Substitutions in a minibinder against a DUF1579 domain-containing protein

Target, from a Gemmatimonadota bacterium: MSEIKSVVRSSLGLAAALALLIFPRPALGQQAQQSPCGDEAHRQFDFWVGTWEVSNAQGDVVGTNEISSILGGCVLLEEWQSAGPYAGKSLNMYDAANDKWHQTWVDNGGLLLELDGKLVDGNMVMKGRRPGQDGTEVLHRITWAPLEDGDVRQTWDTSGDDGQTWTTQFDGLYTPKE

Starting binder, 69 residues: DDDDDLDDISYDDFMKLIFAAFFGGDNGLSPDEIIEALQSVVDNSERESDLAKEILDWFKEFVKKKRKR

Here is the predicted structure of the unmutated complex.
Amino acid sequence: MSEIKSVVRSSLGLAAALALLIFPRPALGQQAQQSPCGDEAHRQFDFWVGTWEVSNAQGDVVGTNEISSILGGCVLLEEWQSAGPYAGKSLNMYDAANDKWHQTWVDNGGLLLELDGKLVDGNMVMKGRRPGQDGTEVLHRITWAPLEDGDVRQTWDTSGDDGQTWTTQFDGLYTPKE
Amino acid sequence: DDDDDLDDISYDDFMKLIFAAFFGGDNGLSPDEIIEALQSVVDNSERESDLAKEILDWFKEFVKKKRKR
Repeated sequence: MSEIKSVVRSSLGLAAALALLIFPRPALGQQAQQSPCGDEAHRQFDFWVGTWEVSNAQGDVVGTNEISSILGGCVLLEEWQSAGPYAGKSLNMYDAANDKWHQTWVDNGGLLLELDGKLVDGNMVMKGRRPGQDGTEVLHRITWAPLEDGDVRQTWDTSGDDGQTWTTQFDGLYTPKE
Repeated sequence: DDDDDLDDISYDDFMKLIFAAFFGGDNGLSPDEIIEALQSVVDNSERESDLAKEILDWFKEFVKKKRKR
């Protein structure tokens, strides 16, 4: 067991953490600590914030996406503009009462898509369901993976058989625009 | 008026078509199949006809540009 060395180091950290809990003192980030949405859980999706050029697996530019932090850091607003006329927006927030992330997507085709998810091994993974054409439900799974260079990879998969098989509908690379 | 929405293309089918048009490649539809499907939406959908026509016009030009290169 390698926890013995961590326990020795943690004894000093434990005393400091306990003092902070009893008398919380503001640090350099006082405004962030006062924000209802300034904690670490609300920052889990911040890697997606930016203005992005988005390309598919073949290297074609398929659109631009602007993700901004709004409402004091409580919500990430997505504004997607495809290379053509298709466009959509989403609101993304950490629902602390249920310990999960939520996205509501709307677009200029009239879609409403609602997704819930969480961070899994450093990737944001969200899932949702919608009715399909023959009365069966379609599962949507979207994964955002932060890459080491600051890029983001996004995959969008669907399943018409309740998750037994998946078809990738989009596999895209976000690179900073400008 | 109300019954037209019940017979219209489902959003999931239209979204698959949108993704095929913009993200292309290996998702199982050829450009001609995508054009035919978009044309069908233009012709038959009350709700999505206008957007489908804009996507169709864009997609025809996108395919044309890719073939020149």

The site combines target strand residues, including V62, W80, S82, L111, R130, Q169 and F170, with loops carrying D60, A83 to Y86, N108 and G109. The binder meets it through helices 1 and 3. All structures and outcomes here are computed predictions, untested by experiment.

Design 1 makes the substitution K16D in binder helix 1, where the lysine only grazes target Q169. In this variant, predicted recognition of the target is poorer than in the starting binder. No reliable placement emerges, and so faint an original contact does not explain the loss. The starting binder stays.

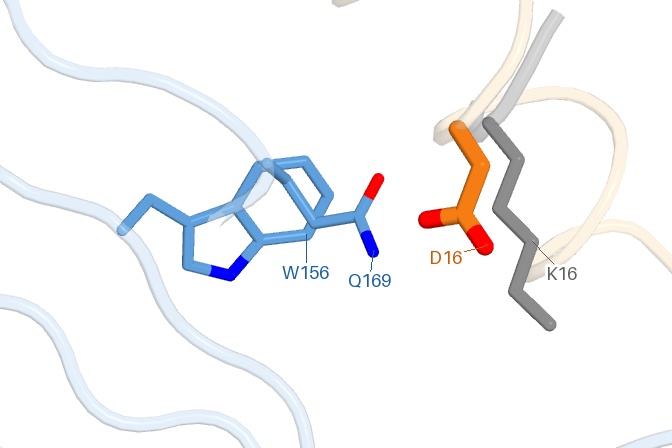
K16D near target W156 and Q169, with the old side chain gray, the new one orange and target residues blue. Throughout, dashed lines are the polar contacts of just the one model drawn; the discussion ignores those that don't recur across predictions.

Design 2 makes F19L, replacing a helix 1 ring that rests against target W156 and Q169. Once it is introduced, the modelled interaction persists about unaltered. Leucine keeps W156 but loses Q169, while binder Y11 picks up target G109. An aromatic ring seems dispensable here, though the substitution is not kept.

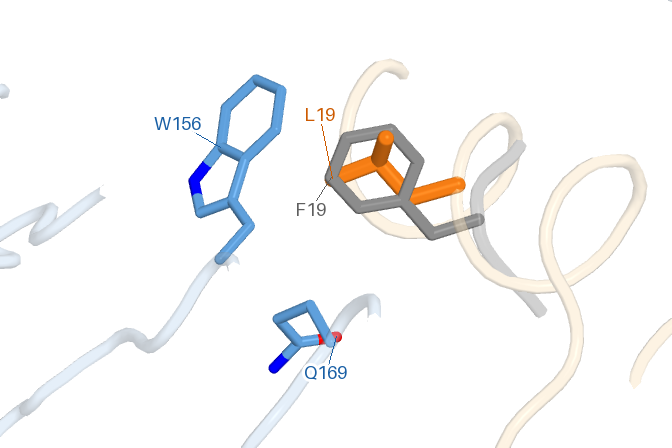
F19L beside target W156 and Q169.

Design 3 makes D12Q in helix 1, where the aspartate forms a salt bridge with target R130. With it in place, the binder plausibly binds worse, by prediction. Its position on the target becomes uncertain, perhaps because a neutral, longer side chain suits the arginine less well. D12 stays.

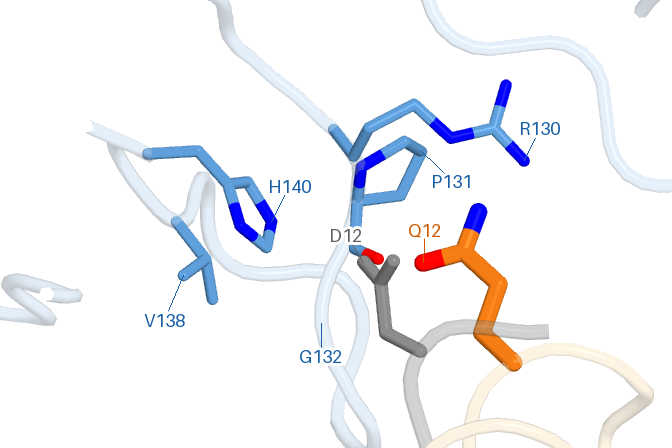
D12Q near target R130, P131 and G132.

Design 4 combines D12Y, D13E, L51S and E54R. Besides the D12 salt bridge, these involve D13, which brushes target Q133, and two helix 3 residues lying against target P85, with L51 also reaching target N108. Per the model, the set probably impairs recognition severely. No dependable complex forms. Losing both an acid and a hydrophobic contact could be responsible, but the effects cannot be separated. All are dropped.

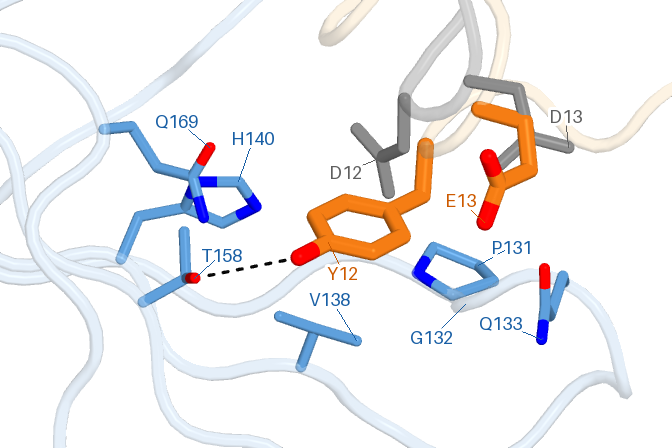
D12Y and D13E near target P131, G132 and Q133.

Design 5 pairs D13G with F22E in helix 1. D13 skims target Q133, and F22 lies against target S82, G84, P85 and Y86. The pair is predicted to make the binder bind far better. E22 hydrogen-bonds to S82 and the Y86 backbone while still touching G84 and Y86, so a carboxylate may satisfy polar groups that a phenyl ring cannot. G13 remains marginal, but nearby binder S10 and D12 gain target Q133 and G132, and the R130 salt bridge lapses. Binder F23 also reaches Y86. Neither substitution can take sole credit, and both enter the best design so far.

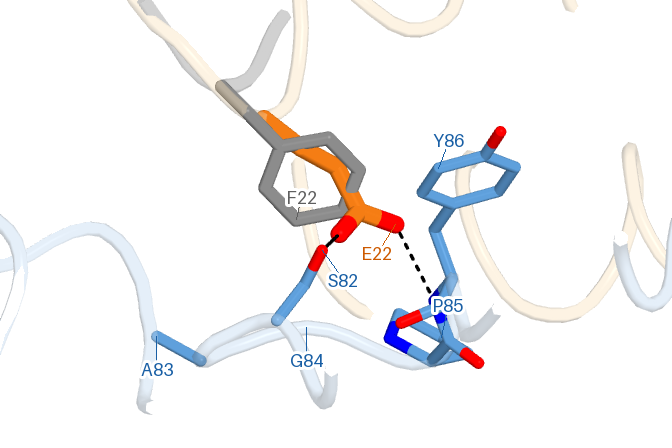
F22E beside target S82, G84, P85 and Y86.

Design 6 combines D4N, in a binder loop with no lasting target contact, and M15T, where the helix 1 methionine touches target L111. The predicted result is no real change in affinity. N4 remains free and threonine still reaches L111, suggesting that a shorter side chain suffices. The R130 salt bridge returns as contacts with target Q133, G132 and Q169 fade. Neither substitution is kept.

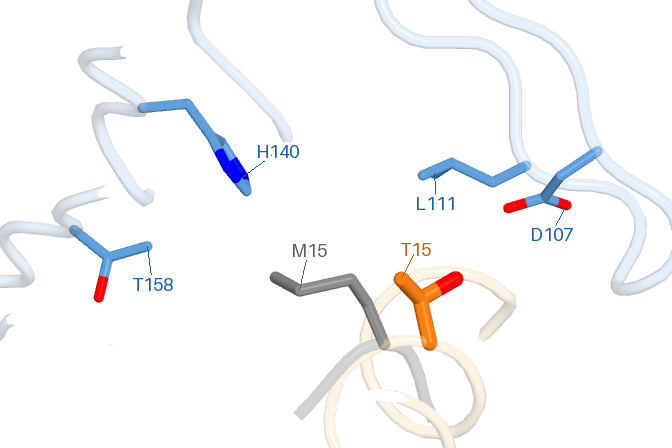
M15T near target D107 and L111.

Design 7 introduces E22Y, W58Y and K66Y. E22 holds its two target partners, S82 and Y86. In helix 3, W58 covers target A83 to P85 and hydrogen-bonds to the A83 backbone, while K66 pairs with target D60. In this variant, predicted recognition is far poorer than in the best design so far. The binder finds no convincing position, possibly because three sets of polar contacts are disturbed together. The set is discarded.

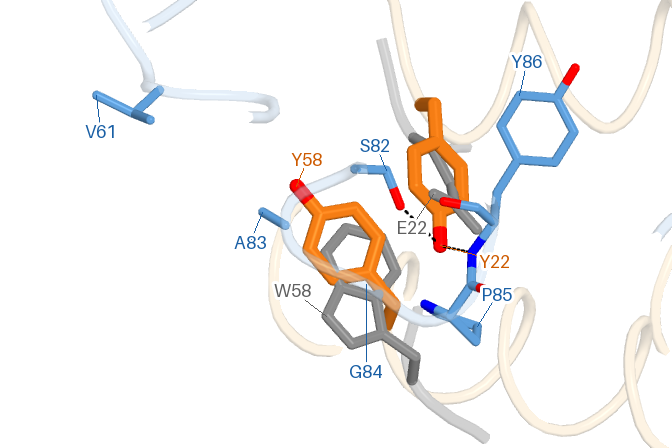
E22Y and W58Y along target S82 to Y86.

Design 8 combines K16D, F19N and E48F. K16 grazes target T158 and Q169, F19 rests on target W156 and Q169, and E48 in helix 3 brushes target G109. Once these are introduced, the modelled interaction strengthens. N19 keeps W156 and hydrogen-bonds to the Q169 backbone, a plausible benefit of an amide beside a strand. D16 and F48 touch the target only lightly. Binder D12 trades target G132 for the R130 salt bridge, and binder L51 leaves target P85. All three substitutions are carried forward, including K16D, which hurt alone; its effect may depend on context, or be outweighed here.

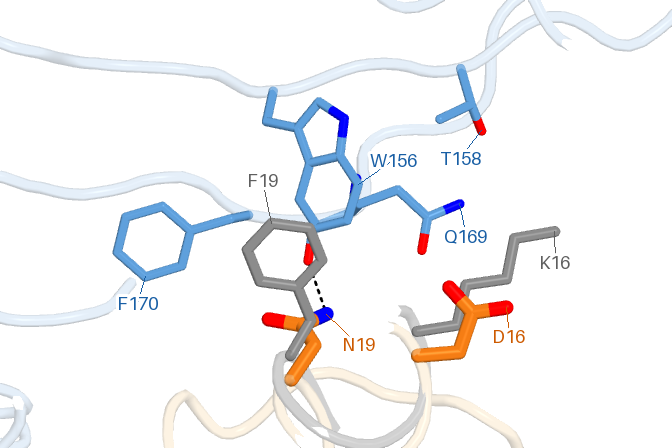
F19N and K16D near target W156, T158, Q169 and F170.

Design 9 makes D8E, E22R and F23L. D8, in a loop, skims target Q133, and E22 bonds to target S82 and Y86. F23 in helix 1 nestles among target V62, W80, Y86 and F170, with its backbone hydrogen-bonded to target N56. With these in place, the binder is expected to bind far worse. No trustworthy arrangement results. Arginine cannot accept the hydrogen bonds that glutamate does, and leucine may underfill the aromatic pocket. None is kept.

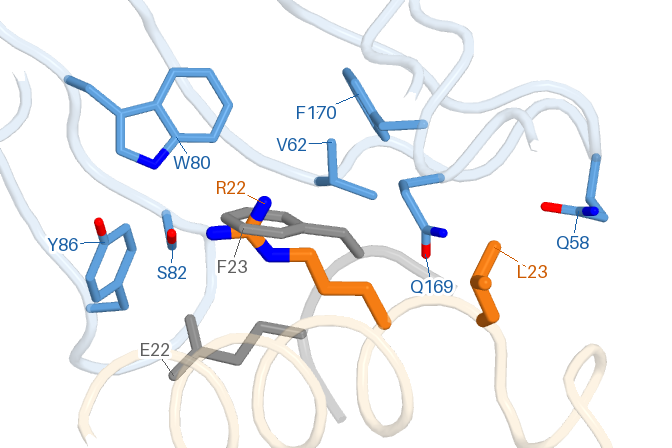
F23L and E22R, overlaid on the earlier design's pose, near target V62, W80, S82, Y86 and F170.

Design 10 makes F23W alone, changing the ring that sits among target V62, W80, Y86 and F170. Per the model, it probably leaves recognition intact. Tryptophan keeps those contacts and adds a hydrogen bond to target S82. The pocket apparently has room for a larger ring, but the extra bond brings no evident gain. F23 stays.

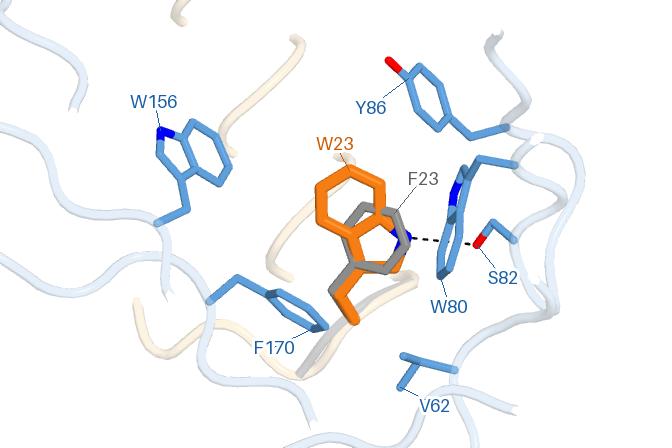
F23W among target V62, W80, S82, Y86 and F170.

Design 11 pairs E22L, at the glutamate bonded to target S82 and Y86, with E54R, at a residue lying against target P85. The pair is predicted to make the binder bind far worse. L22 retains only a nonpolar contact with Y86, and binder N19 loses its bond to target Q169. Since R54 still meets P85, the missing hydrogen bonds are the likelier cause, though the charge reversal may contribute. Both are dropped.

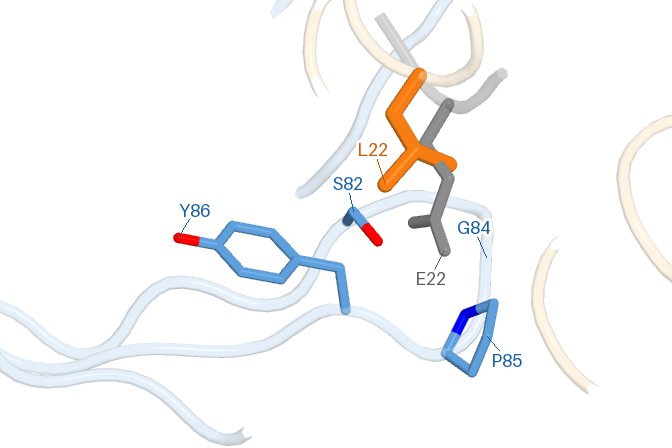
E22L beside target S82, G84, P85 and Y86.

Design 12 combines I18E and E22Q. I18 in helix 1 leans on target Y86, whose backbone bonds to E22, as does target S82. The computed result is a large loss in affinity. E18 still touches Y86 but brings its negative charge close to target D107. Q22 hydrogen-bonds to target W80 in place of S82 and Y86, and the binder's N19 bond to Q169 disappears. Repulsion and the altered bonding could both matter. Neither substitution is kept.

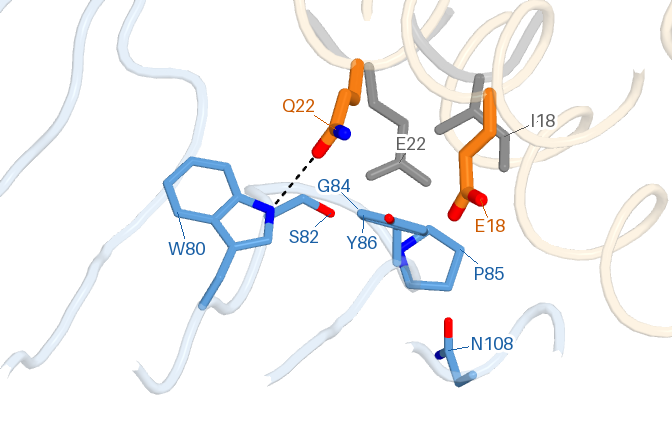
E22Q and I18E near target W80, S82, Y86 and N108.

Design 13 makes Y11M, D12N and F23Y. Y11 in helix 1 hydrogen-bonds to target D107 and touches target G109 and L111, D12 pairs with target R130, and F23 fills the pocket beside target W80. In this variant, predicted recognition falls far below that of the best design so far. M11 lies on target G110 and L111, N12 exchanges the salt bridge for a bond to the target P131 backbone, and Y23 loses target Y86. The N19 bond to target Q169 goes too. The lost charge echoes D12Q, but a hydroxyl in the pocket may also cost something. All are discarded.

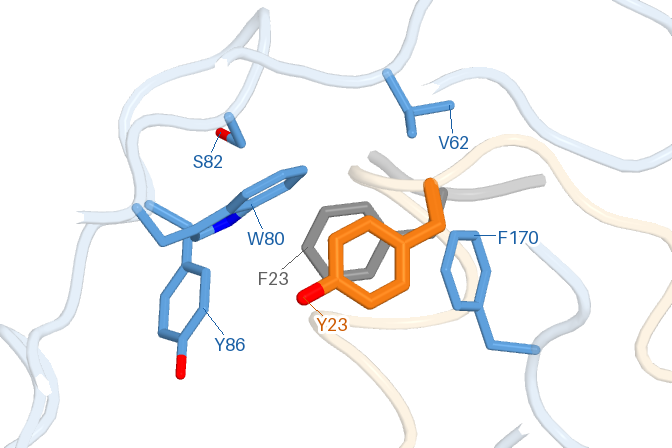
F23Y among target V62, W80, S82, Y86 and F170.

Design 14 makes Y11L alone, replacing the tyrosine that bonds to target D107 and touches G109 and L111. Once it is introduced, the modelled interaction strengthens. Leucine gives up the hydrogen bond and settles against target G110 and L111, suggesting that nonpolar fit matters more here. Methionine made the same contacts, so its companions may account for the loss in design 13. L11 joins the best design so far.

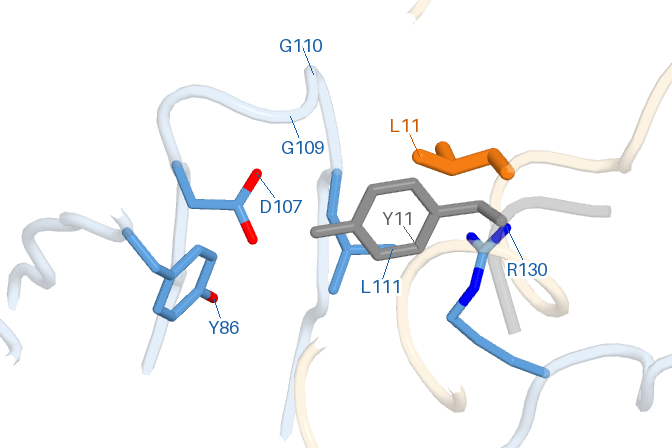
Y11L near target D107, G109, G110 and L111.

Design 15 pairs F23I with K66Y. F23 touches target W80, Y86 and F170, and K66 forms the salt bridge with target D60. With these in place, the binder plausibly binds far worse, by prediction. Its placement becomes unreliable. A branched aliphatic side chain may fit the pocket poorly, and tyrosine cannot supply the charge, but neither effect is isolated. Both are dropped.

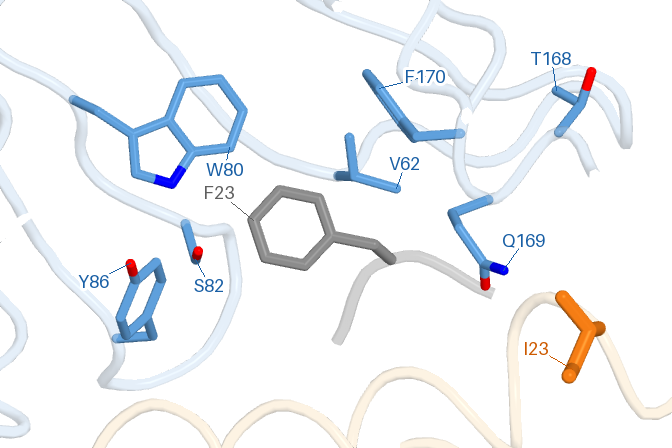
F23I, overlaid on the earlier design's pose, near target V62, W80, Y86 and F170.

Design 16 combines E46P, S49A and K68A in helix 3 with R69Q at the binder's tail. None of these residues has a persistent target contact. Per the model, the set probably enhances recognition. The new residues also stay clear of the target, so contacts do not explain the gain; an effect on the binder's own fold is possible. All four are kept.

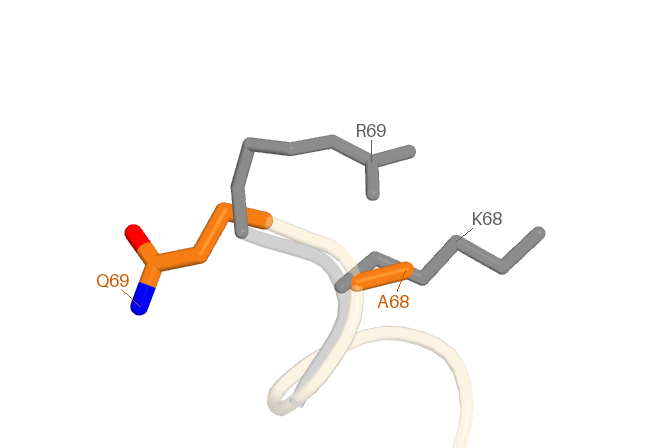
R69Q and K68A, with the old binder overlaid on the new pose and no target residue near enough to draw.

Design 16 is the best overall, with a confidently modelled interface and far better predicted binding than the start. It carries Y11L, D13G, K16D, F19N, F22E, E46P, E48F, S49A, K68A and R69Q.

Final binder: DDDDDLDDISLDGFMDLINAAEFGGDNGLSPDEIIEALQSVVDNSPRFADLAKEILDWFKEFVKKKRAQ

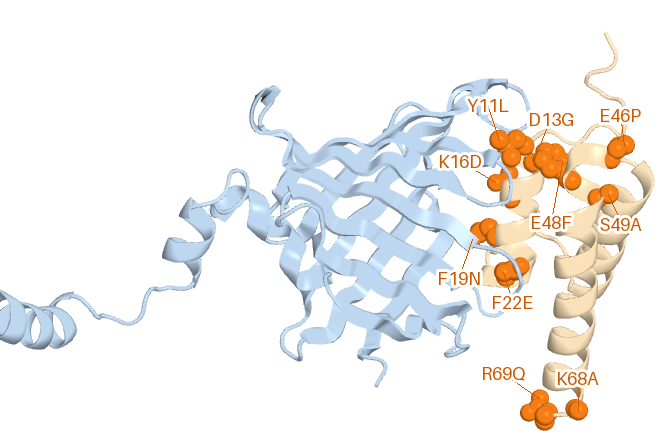
The whole final complex, with the target pale blue, the binder pale orange and side chains that differ from the start as orange spheres.

The predictions favor a binder whose helix 1 mixes nonpolar fit with well-placed polar groups. Position 11 suits leucine against target G110 and L111. Position 12 prefers aspartate near target R130, although the salt bridge comes and goes. Position 22 suits glutamate, bonded to target S82 and the Y86 backbone, and position 23 phenylalanine or tryptophan among target V62, W80, Y86 and F170. Positions 15 and 19 appear more tolerant, with N19 able to bond to the target Q169 backbone. In helix 3, the favored design keeps E54, I55 and W58 against the target P85 loop and K66 opposite target D60.

The predictions argue against removing the acid at binder position 12 or 22, placing an acid at 18 near target D107, shrinking 23 to an aliphatic residue or making it tyrosine, and giving up the lysine at 66. Apart from position 12, these cautions rest only on combined substitutions and are less certain.